Designing a minibinder against antitermination protein Q

The target is antitermination protein Q from Erwiniaceae, possibly a single domain of it: MRDISMVLERWGAWAASGDTNIGYPRTAAGLSRLLPASRAGRPSCCDDDGMFINEAMIRLSKHDEYLCAIIEKYYIDGMTLRALEKVLGISYNTVSVRIQQGEAFIQGGLCALDIKLEMDRECQKENILPPKLKLVVS

The starting binder has 68 residues: SMPLDEAFDILLNIAEEVGSEIIAEELKKAYKISKSSDEMLDNLSDVAISRLRYDIKIYMIRRRRANN

The predicted pose of the binder on its target:
């Protein structure tokens, strides 16, 4: 079963990154605040995966702008649950529930469209506890 | 800094091409009350700025593939 949290962590890194393999238009470079930040260290995903998840995000935005914004703040901007609690004026537990609701919607969208992601082989929920050495190697 | 009307036209086209209708509407509202491209961006929410960044990324990927 797909681990949607692992998928969205990689998607968020992809969405936040400057893609060195894609030239940005010269006219967008005049809007420096919209240039991607140089990013180090976070695992990402391929462009196809990022674009498939964007289709699900567009559906989420039409369904519930609020949930969409929470997912983006959490996975793209990297806001903690405590920061979201403060910004949104809702409890830590409510923030967690809203993230899970957005995750479920996105997972349902991917499943309904029968979307297979390249990263799926690396983003599966374990049915048994993983070995400690497996976590170190990755 | 890019002229206001030019920045608006470029960003609106990107948002519409990608299908980010919410961002297109936020751009129109910000444009209406702004006198410069920097002010237009200041009038957008942080979420809208973040969405625009990945909308630009998607737009560029699509253009690269269309030229292939």
């Amino acid at each position: 079963m797909r681990d949607i949290s692992m998928v969205l962590e990689r998607w968020g890194a992809w969405a936040a990154s400057g893609d060195t393999n894609i030239g940005y238009p010269r006219t967008a470079a005049g809007l420096s605040r919209l240039l991607p930040a140089s990013r180090a260290g976070r695992p990402s995903c391929c462009d196809d995966d990022g674009m498939f998840i964007n289709e699900a995000m567009i559906r989420l935005s039409k369904h519930d702008e609020y949930l969409c914004a929470i997912i983006e703040k959490y996975y793209i901007d990297g806001m903690t649950l405590r920061a979201l609690e403060k910004v949104l004026g809702i409890s830590y537990n409510t923030v967690s529930v809203r993230i899970q609701q957005g995750e479920a919607f996105i997972q349902g969208g991917l499943c309904a469209l029968d979307i297979k992601l390249e990263m799926d082989r690396e983003c599966q929920k374990e049915n048994i506890l993983p070995p400690k050495l497996k976590l170190v190697v990755s | 800094s890019m002229p206001l009307d030019e920045a608006f036209d470029i960003l609106l086209n990107i948002a519409e091409e990608v299908g980010s209708e919410i961002i297109a509407e936020e751009l129109k509202k910000a444009y209406k009350i702004s006198k410069s491209s920097d002010e237009m961006l200041d009038n957008l929410s942080d979420v809208a700025i973040s969405r625009l960044r990945y909308d630009i990324k998607i737009y560029m990927i699509r253009r690269r593939r269309a030229n292939n």

The site on the target includes a loop bearing L31, R33 and L34, and a helical surface where nonpolar W14 and M51 accompany acidic D48, E55 and E72. The binder meets it mainly through helix 4, with further contacts from its other helices. All structures and outcomes here are computed predictions, untested by experiment. Each candidate adds mutations to the parent sequence, meaning the best design so far.

1. Q: What does R51T/Y54H do in binder helix 4? A: It ranks lower. In the parent sequence, binder R51 forms a salt bridge with target E72, while binder Y54 hydrogen-bonds to that glutamate and lies against target A15 and I76. The candidate cannot be placed reliably on the target. The shorter side chains may fail to reach the glutamate, but their effects cannot be separated.

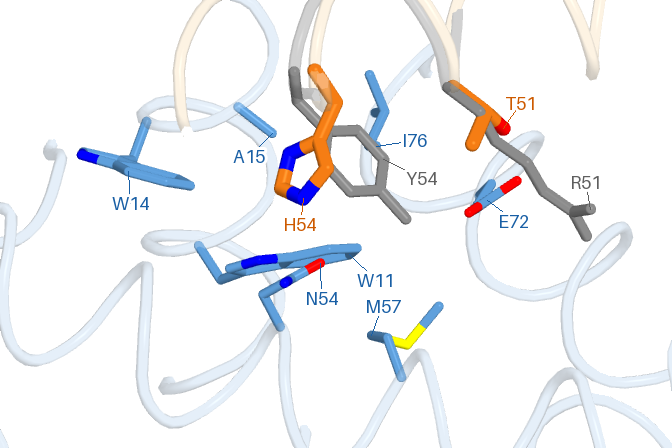
R51T/Y54H laid onto the parent pose near target W11, A15, E72 and I76, with old side chains gray, new ones orange and target residues blue. Here and below, any dashes link polar atoms that lie close in one sampled model; only those that persist from model to model count as bonds in the text.

2. Q: How does R53E/I56L fare in the same helix? A: Predicted binding is weaker. Binder R53 originally hydrogen-bonds to the backbone of target R33, and both mutated positions touch target L34. No dependable pose emerges after the change. Glutamate cannot donate that hydrogen bond, which is a plausible cost, though the different branching of leucine could also matter.

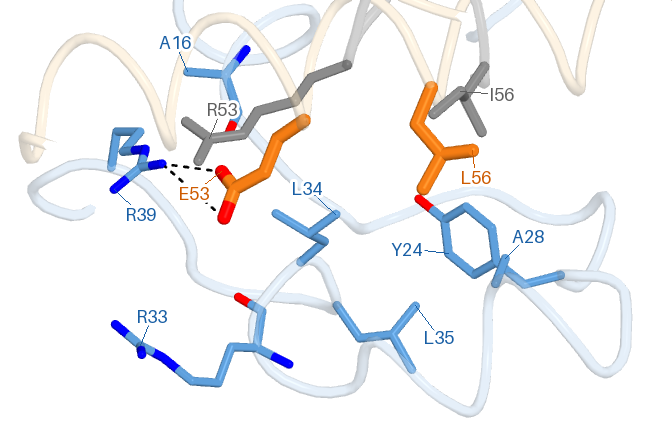
R53E/I56L beside target Y24, R33, L34 and L35.

3. Q: What follows from M40F, in binder helix 3? A: The candidate ranks higher and becomes the parent sequence. Neither methionine nor phenylalanine keeps a lasting contact with the target, so contacts do not explain the gain. The aromatic ring may improve the binder's own packing.

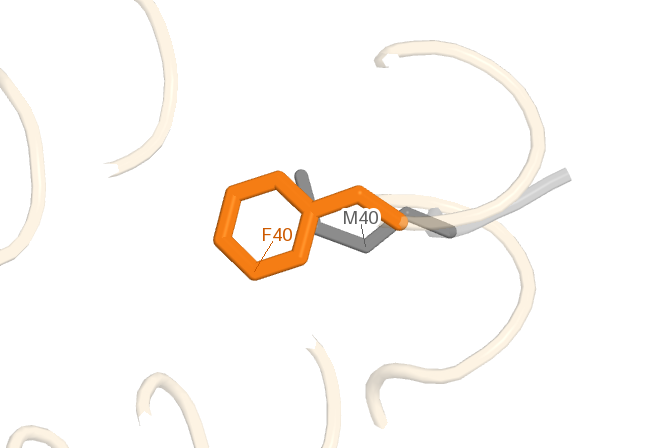
M40F, with no target residue close enough to draw.

4. Q: What about D38W/R62M, in helices 3 and 4? A: This pair ranks lower. Binder D38 starts with a backbone hydrogen bond to target R33, and binder R62 rests on target M51 while pairing with target E55. The new complex is too uncertain to read. Losing charges that complement the target could be responsible, but neither mutation is tested alone.

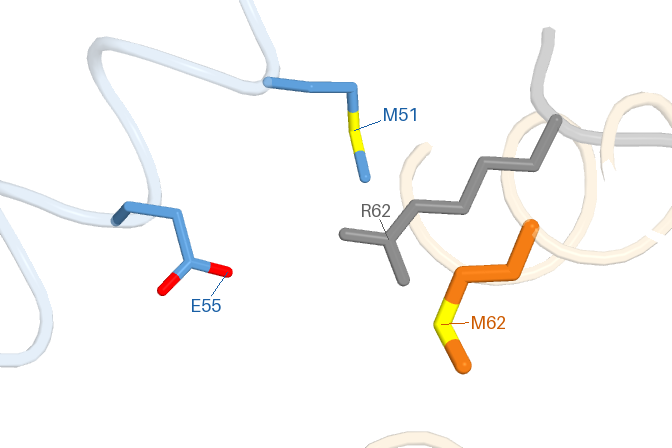
R62M beside target M51 and E55.

5. Q: How does lysine compare with arginine in R53K? A: The ranking is about level, and the parent sequence stays. Binder K53 still touches target L34 but gives up arginine's hydrogen bonds to the backbone of target R33 and L35. Elsewhere, binder S50 gains a hydrogen bond to target D77. The backbone bonds seem dispensable, or at least replaceable.

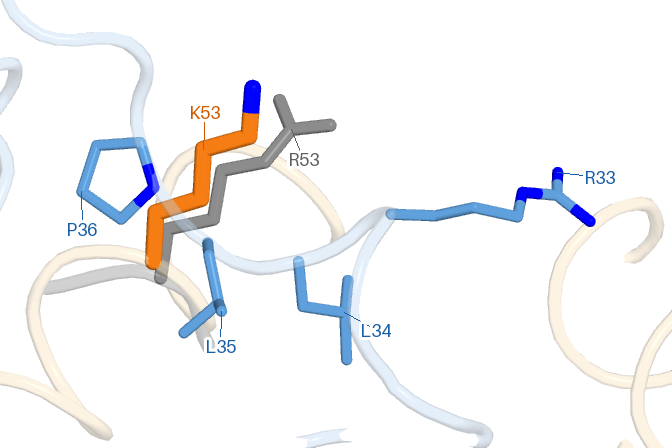
R53K beside target R33, L34, L35 and P36.

6. Q: What happens with M60Q, further along helix 4? A: It is predicted to bind more weakly. Binder M60 lies against target I22, whereas the glutamine variant has no trustworthy placement. The side chains are similar in length, so a polar amide probably suits this nonpolar neighbour less well than a thioether does.

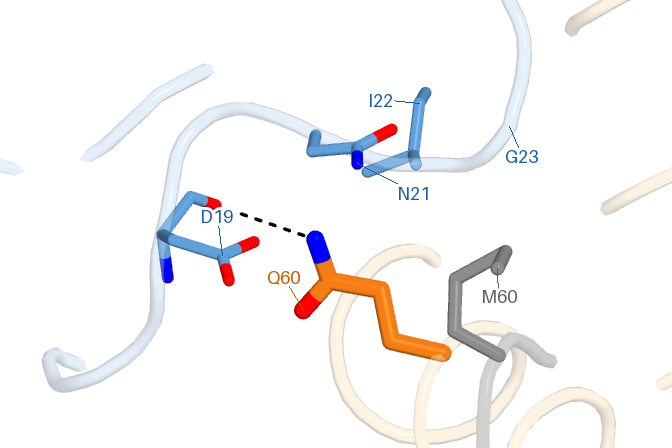
M60Q near target D19, N21, I22 and G23.

7. Q: Where does Y54R leave the design? A: It ranks far higher and is carried forward. Binder Y54 touches target W11, A15 and I76 and hydrogen-bonds to target E72. Arginine keeps the contact with target W11, forms a salt bridge with target E72 and hydrogen-bonds to target N54. Binder R51 also gains a salt bridge with target E65, although binder I22 and R62 lose some packing. A long, positive hydrogen-bond donor appears to match this acidic patch better than the ring.

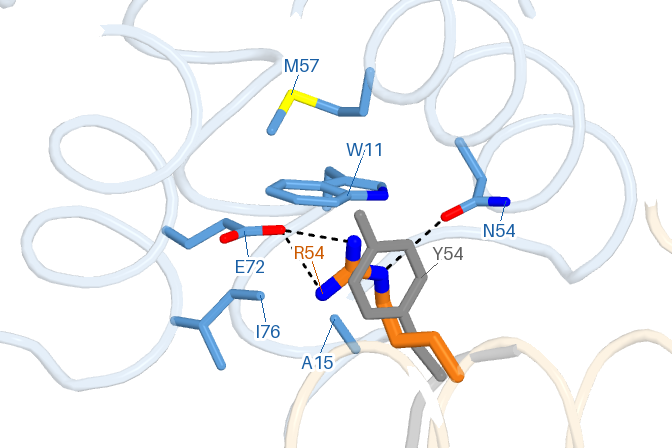
Y54R among target W11, A15, N54, E72 and I76.

8. Q: What is the effect of I33K, in binder helix 2? A: Predicted binding is essentially unchanged, and the mutation is not kept. Neither side chain consistently reaches the target, which may be why swapping a nonpolar residue for a charged one matters so little.

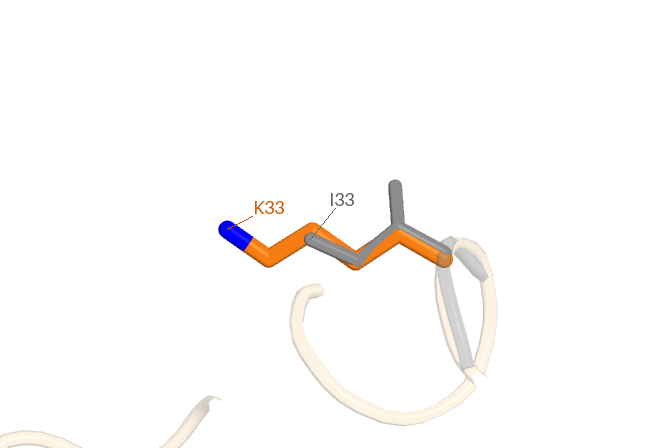
I33K, with no target residue within drawing distance.

9. Q: And a lysine in helix 1, L11K? A: It ranks about the same, so leucine stays. Binder L11 nestles against target L31 and L34, while lysine only grazes target T27, A29 and L31. Binder M2 and L52 also lose contacts with that loop, but binder I56 and K57 pick up target T27 and T20, respectively. These gains may offset the losses.

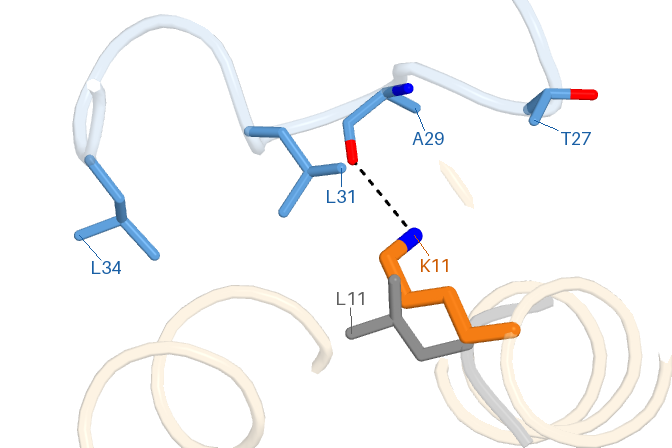
L11K near target T27, A29, L31 and L34.

10. Q: How does M2I/R53E compare with the parent sequence? A: It ranks lower. Near the binder's N terminus, M2 touches target L31, a contact isoleucine does not maintain. Binder E53 loses arginine's hydrogen bonds to the backbone of target R33 and L34 and only brushes target L34 and P36. Both candidates containing R53E have fallen behind, which casts suspicion on the glutamate without isolating it.

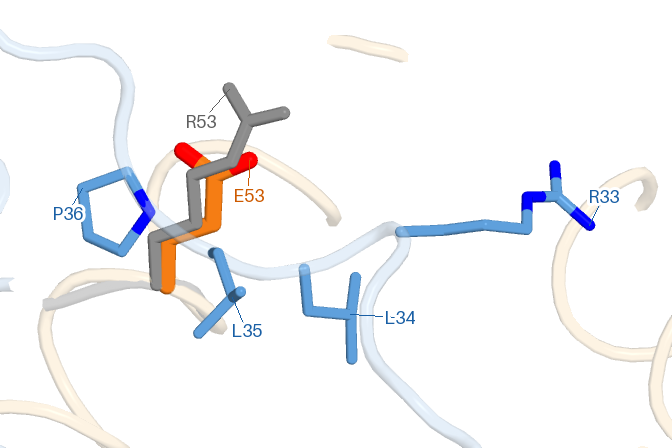
R53E beside target R33, L34, L35 and P36.

11. Q: What does R51K do in helix 4? A: The candidate is predicted to bind more weakly. Binder R51 forms salt bridges with target E65 and E72. Lysine still touches target E72 and finds a hydrogen bond to target S61, but the bridges disappear. Positive charge alone seems insufficient here, perhaps because arginine's broad guanidinium group can span the carboxylates.

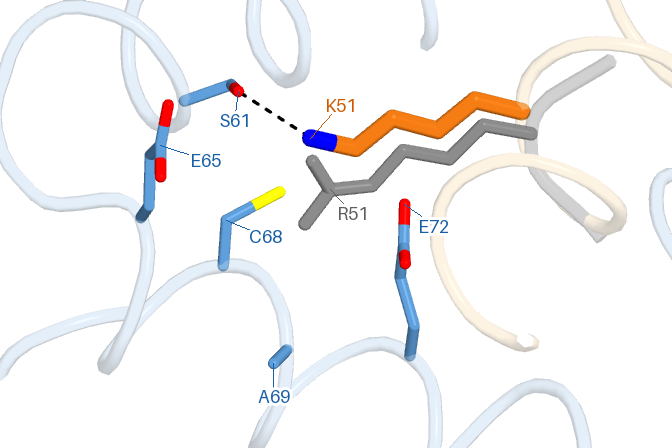
R51K near target S61, E65 and E72.

12. Q: What comes of R53K/D55Y, also in helix 4? A: It is predicted to bind far more tightly, and both mutations enter the parent sequence. Binder D55 hardly reaches target N54, whereas tyrosine settles against nonpolar target I58. Binder K53 trades backbone hydrogen bonds for packing along target L34, L35 and P36. Elsewhere, binder E21 and I22 let go of target K62, while binder I22 meets target E65 and binder R64 leans on target N21. Since R53K alone is neutral in candidate 5, tyrosine is the likelier source of the gain, but that comparison uses an earlier parent sequence and D55Y is never tested alone.

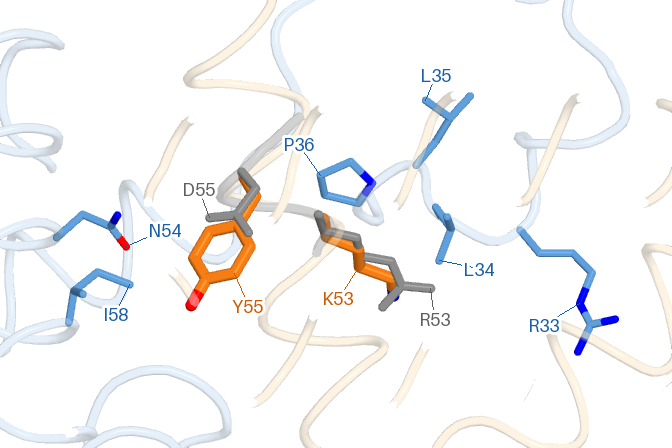
R53K/D55Y with target L34, L35, P36, N54 and I58.

13. Q: How does a larger side chain in helix 1, A7L, fare? A: The ranking holds about steady, and alanine remains. Leucine reaches target L31, which binder A7 does not reliably touch in this parent sequence. However, binder L11 loses its contact with that same residue, so one leucine may simply stand in for another.

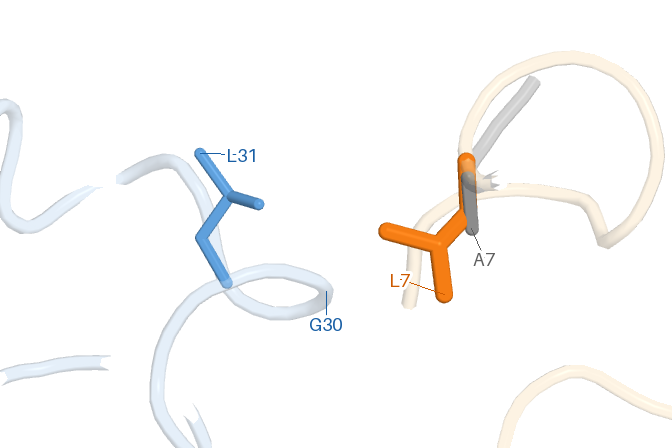
A7L beside target G30 and L31.

14. Q: What about K35S, in a binder loop? A: It ranks alongside the parent sequence and is not adopted. Neither lysine nor serine has a persistent target partner. Binder R64 loses its packing against target N21 at no evident cost.

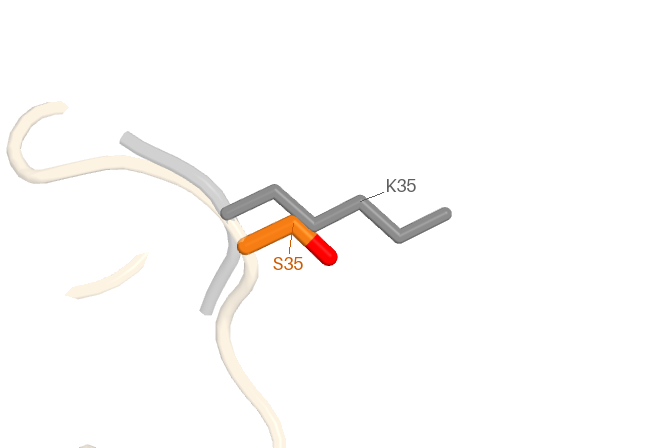
K35S, with no target residue near enough to show.

15. Q: What does I33K do in the current parent sequence? A: Predicted binding again stays about the same, and isoleucine is retained. This helix 2 position still has no regular target contact. Binder R64 loses both its packing and its hydrogen bond with target N21, suggesting that this contact contributes little.

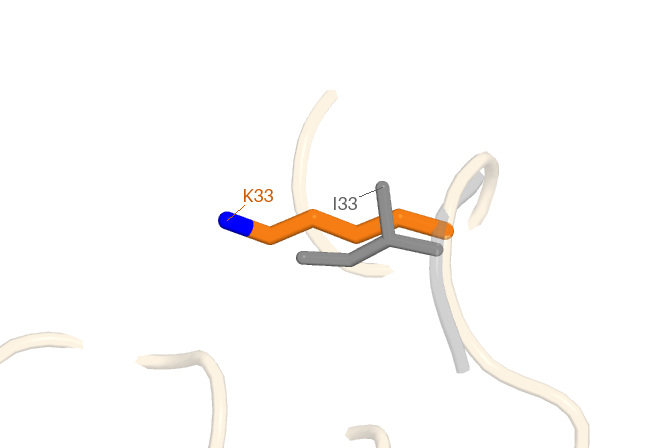
I33K, with no target residue close enough to appear.

16. Q: Where does I49W/I58T, in helix 4, rank? A: Far lower. Binder I49 touches target L34, and tryptophan keeps that contact while adding target R33. Binder I58 fits against target W14, M51 and N54; threonine keeps the methionine contact and hydrogen-bonds to the asparagine, but leaves target W14. Binder K53 also slips off target P36. Lost nonpolar packing at position 58 or excess bulk at 49 could explain the drop, and the pair does not tell us which.

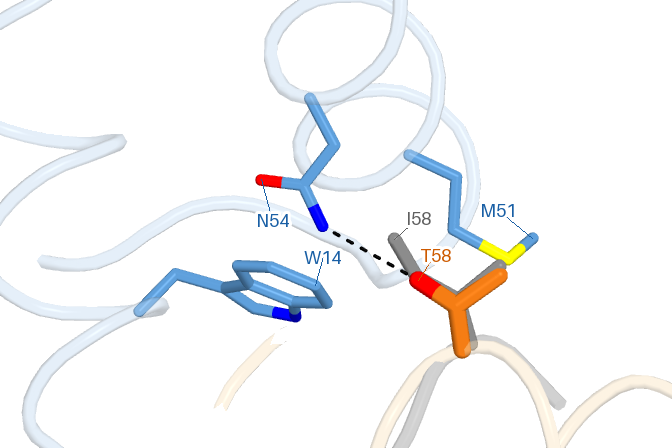
Binder I58T beside target W14, M51 and N54.

17. Q: What is the result of K53D? A: The candidate is predicted to bind more weakly, so lysine stays. Binder K53 lies along target L34, L35 and P36, but with aspartate the pose shifts and this position meets target T20. Binder L11 loses target L31 and L34, and binder D38 loses its backbone hydrogen bond to target R33. A short acidic side chain apparently holds this loop poorly, in keeping with both R53E candidates.

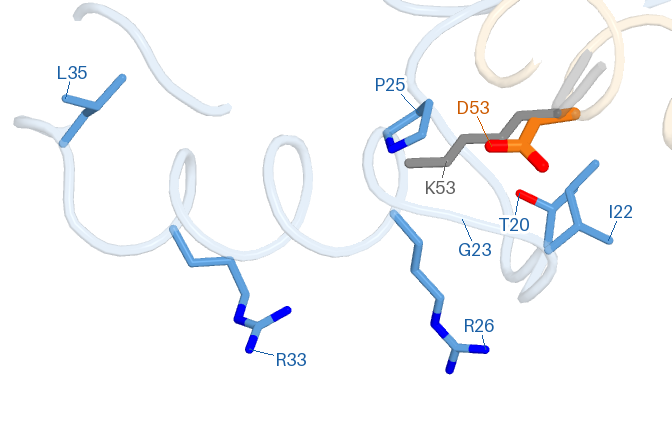
K53D with target T20, I22, P25, R33 and L35.

The best design overall is candidate 12, which carries M40F/R53K/Y54R/D55Y and ranks far higher than the start: SMPLDEAFDILLNIAEEVGSEIIAEELKKAYKISKSSDEFLDNLSDVAISRLKRYIKIYMIRRRRANN

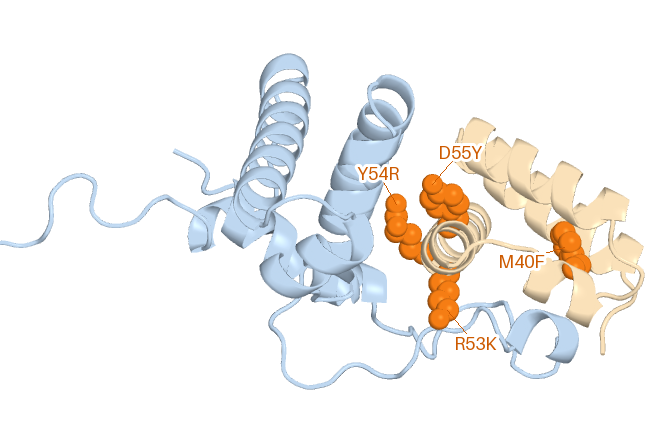
The final complex, with the target pale blue, the binder pale orange and the M40F/R53K/Y54R/D55Y side chains as orange spheres.

What, then, does this target want? The predictions favor a binder whose helix 4 brings positive side chains to the target's acidic residues. The clearest cases are binder R51, bridging target E65 and E72, and binder R54, engaging target E72, N54 and W11. Binder R62 and R65 extend the pattern to target E55 and D48, though their individual worth is untested.

They also favor nonpolar packing between those charges: binder Y55 on target I58, binder I58 on target W14 and M51, and binder M60 on target I22. At the target loop around L34, the favored design offers lysine at binder position 53, where arginine also serves, supported by binder L11, I49, L52 and I56, while binder D38 and D42 pair with target R33. Phenylalanine is preferred at binder position 40 despite having no stable target contact.

The predictions argue against an acid at binder position 53, lysine at 51 and glutamine at 60. They also disfavor R51T/Y54H, D38W/R62M and especially I49W/I58T, although those warnings apply to the pairs and not to any one mutation.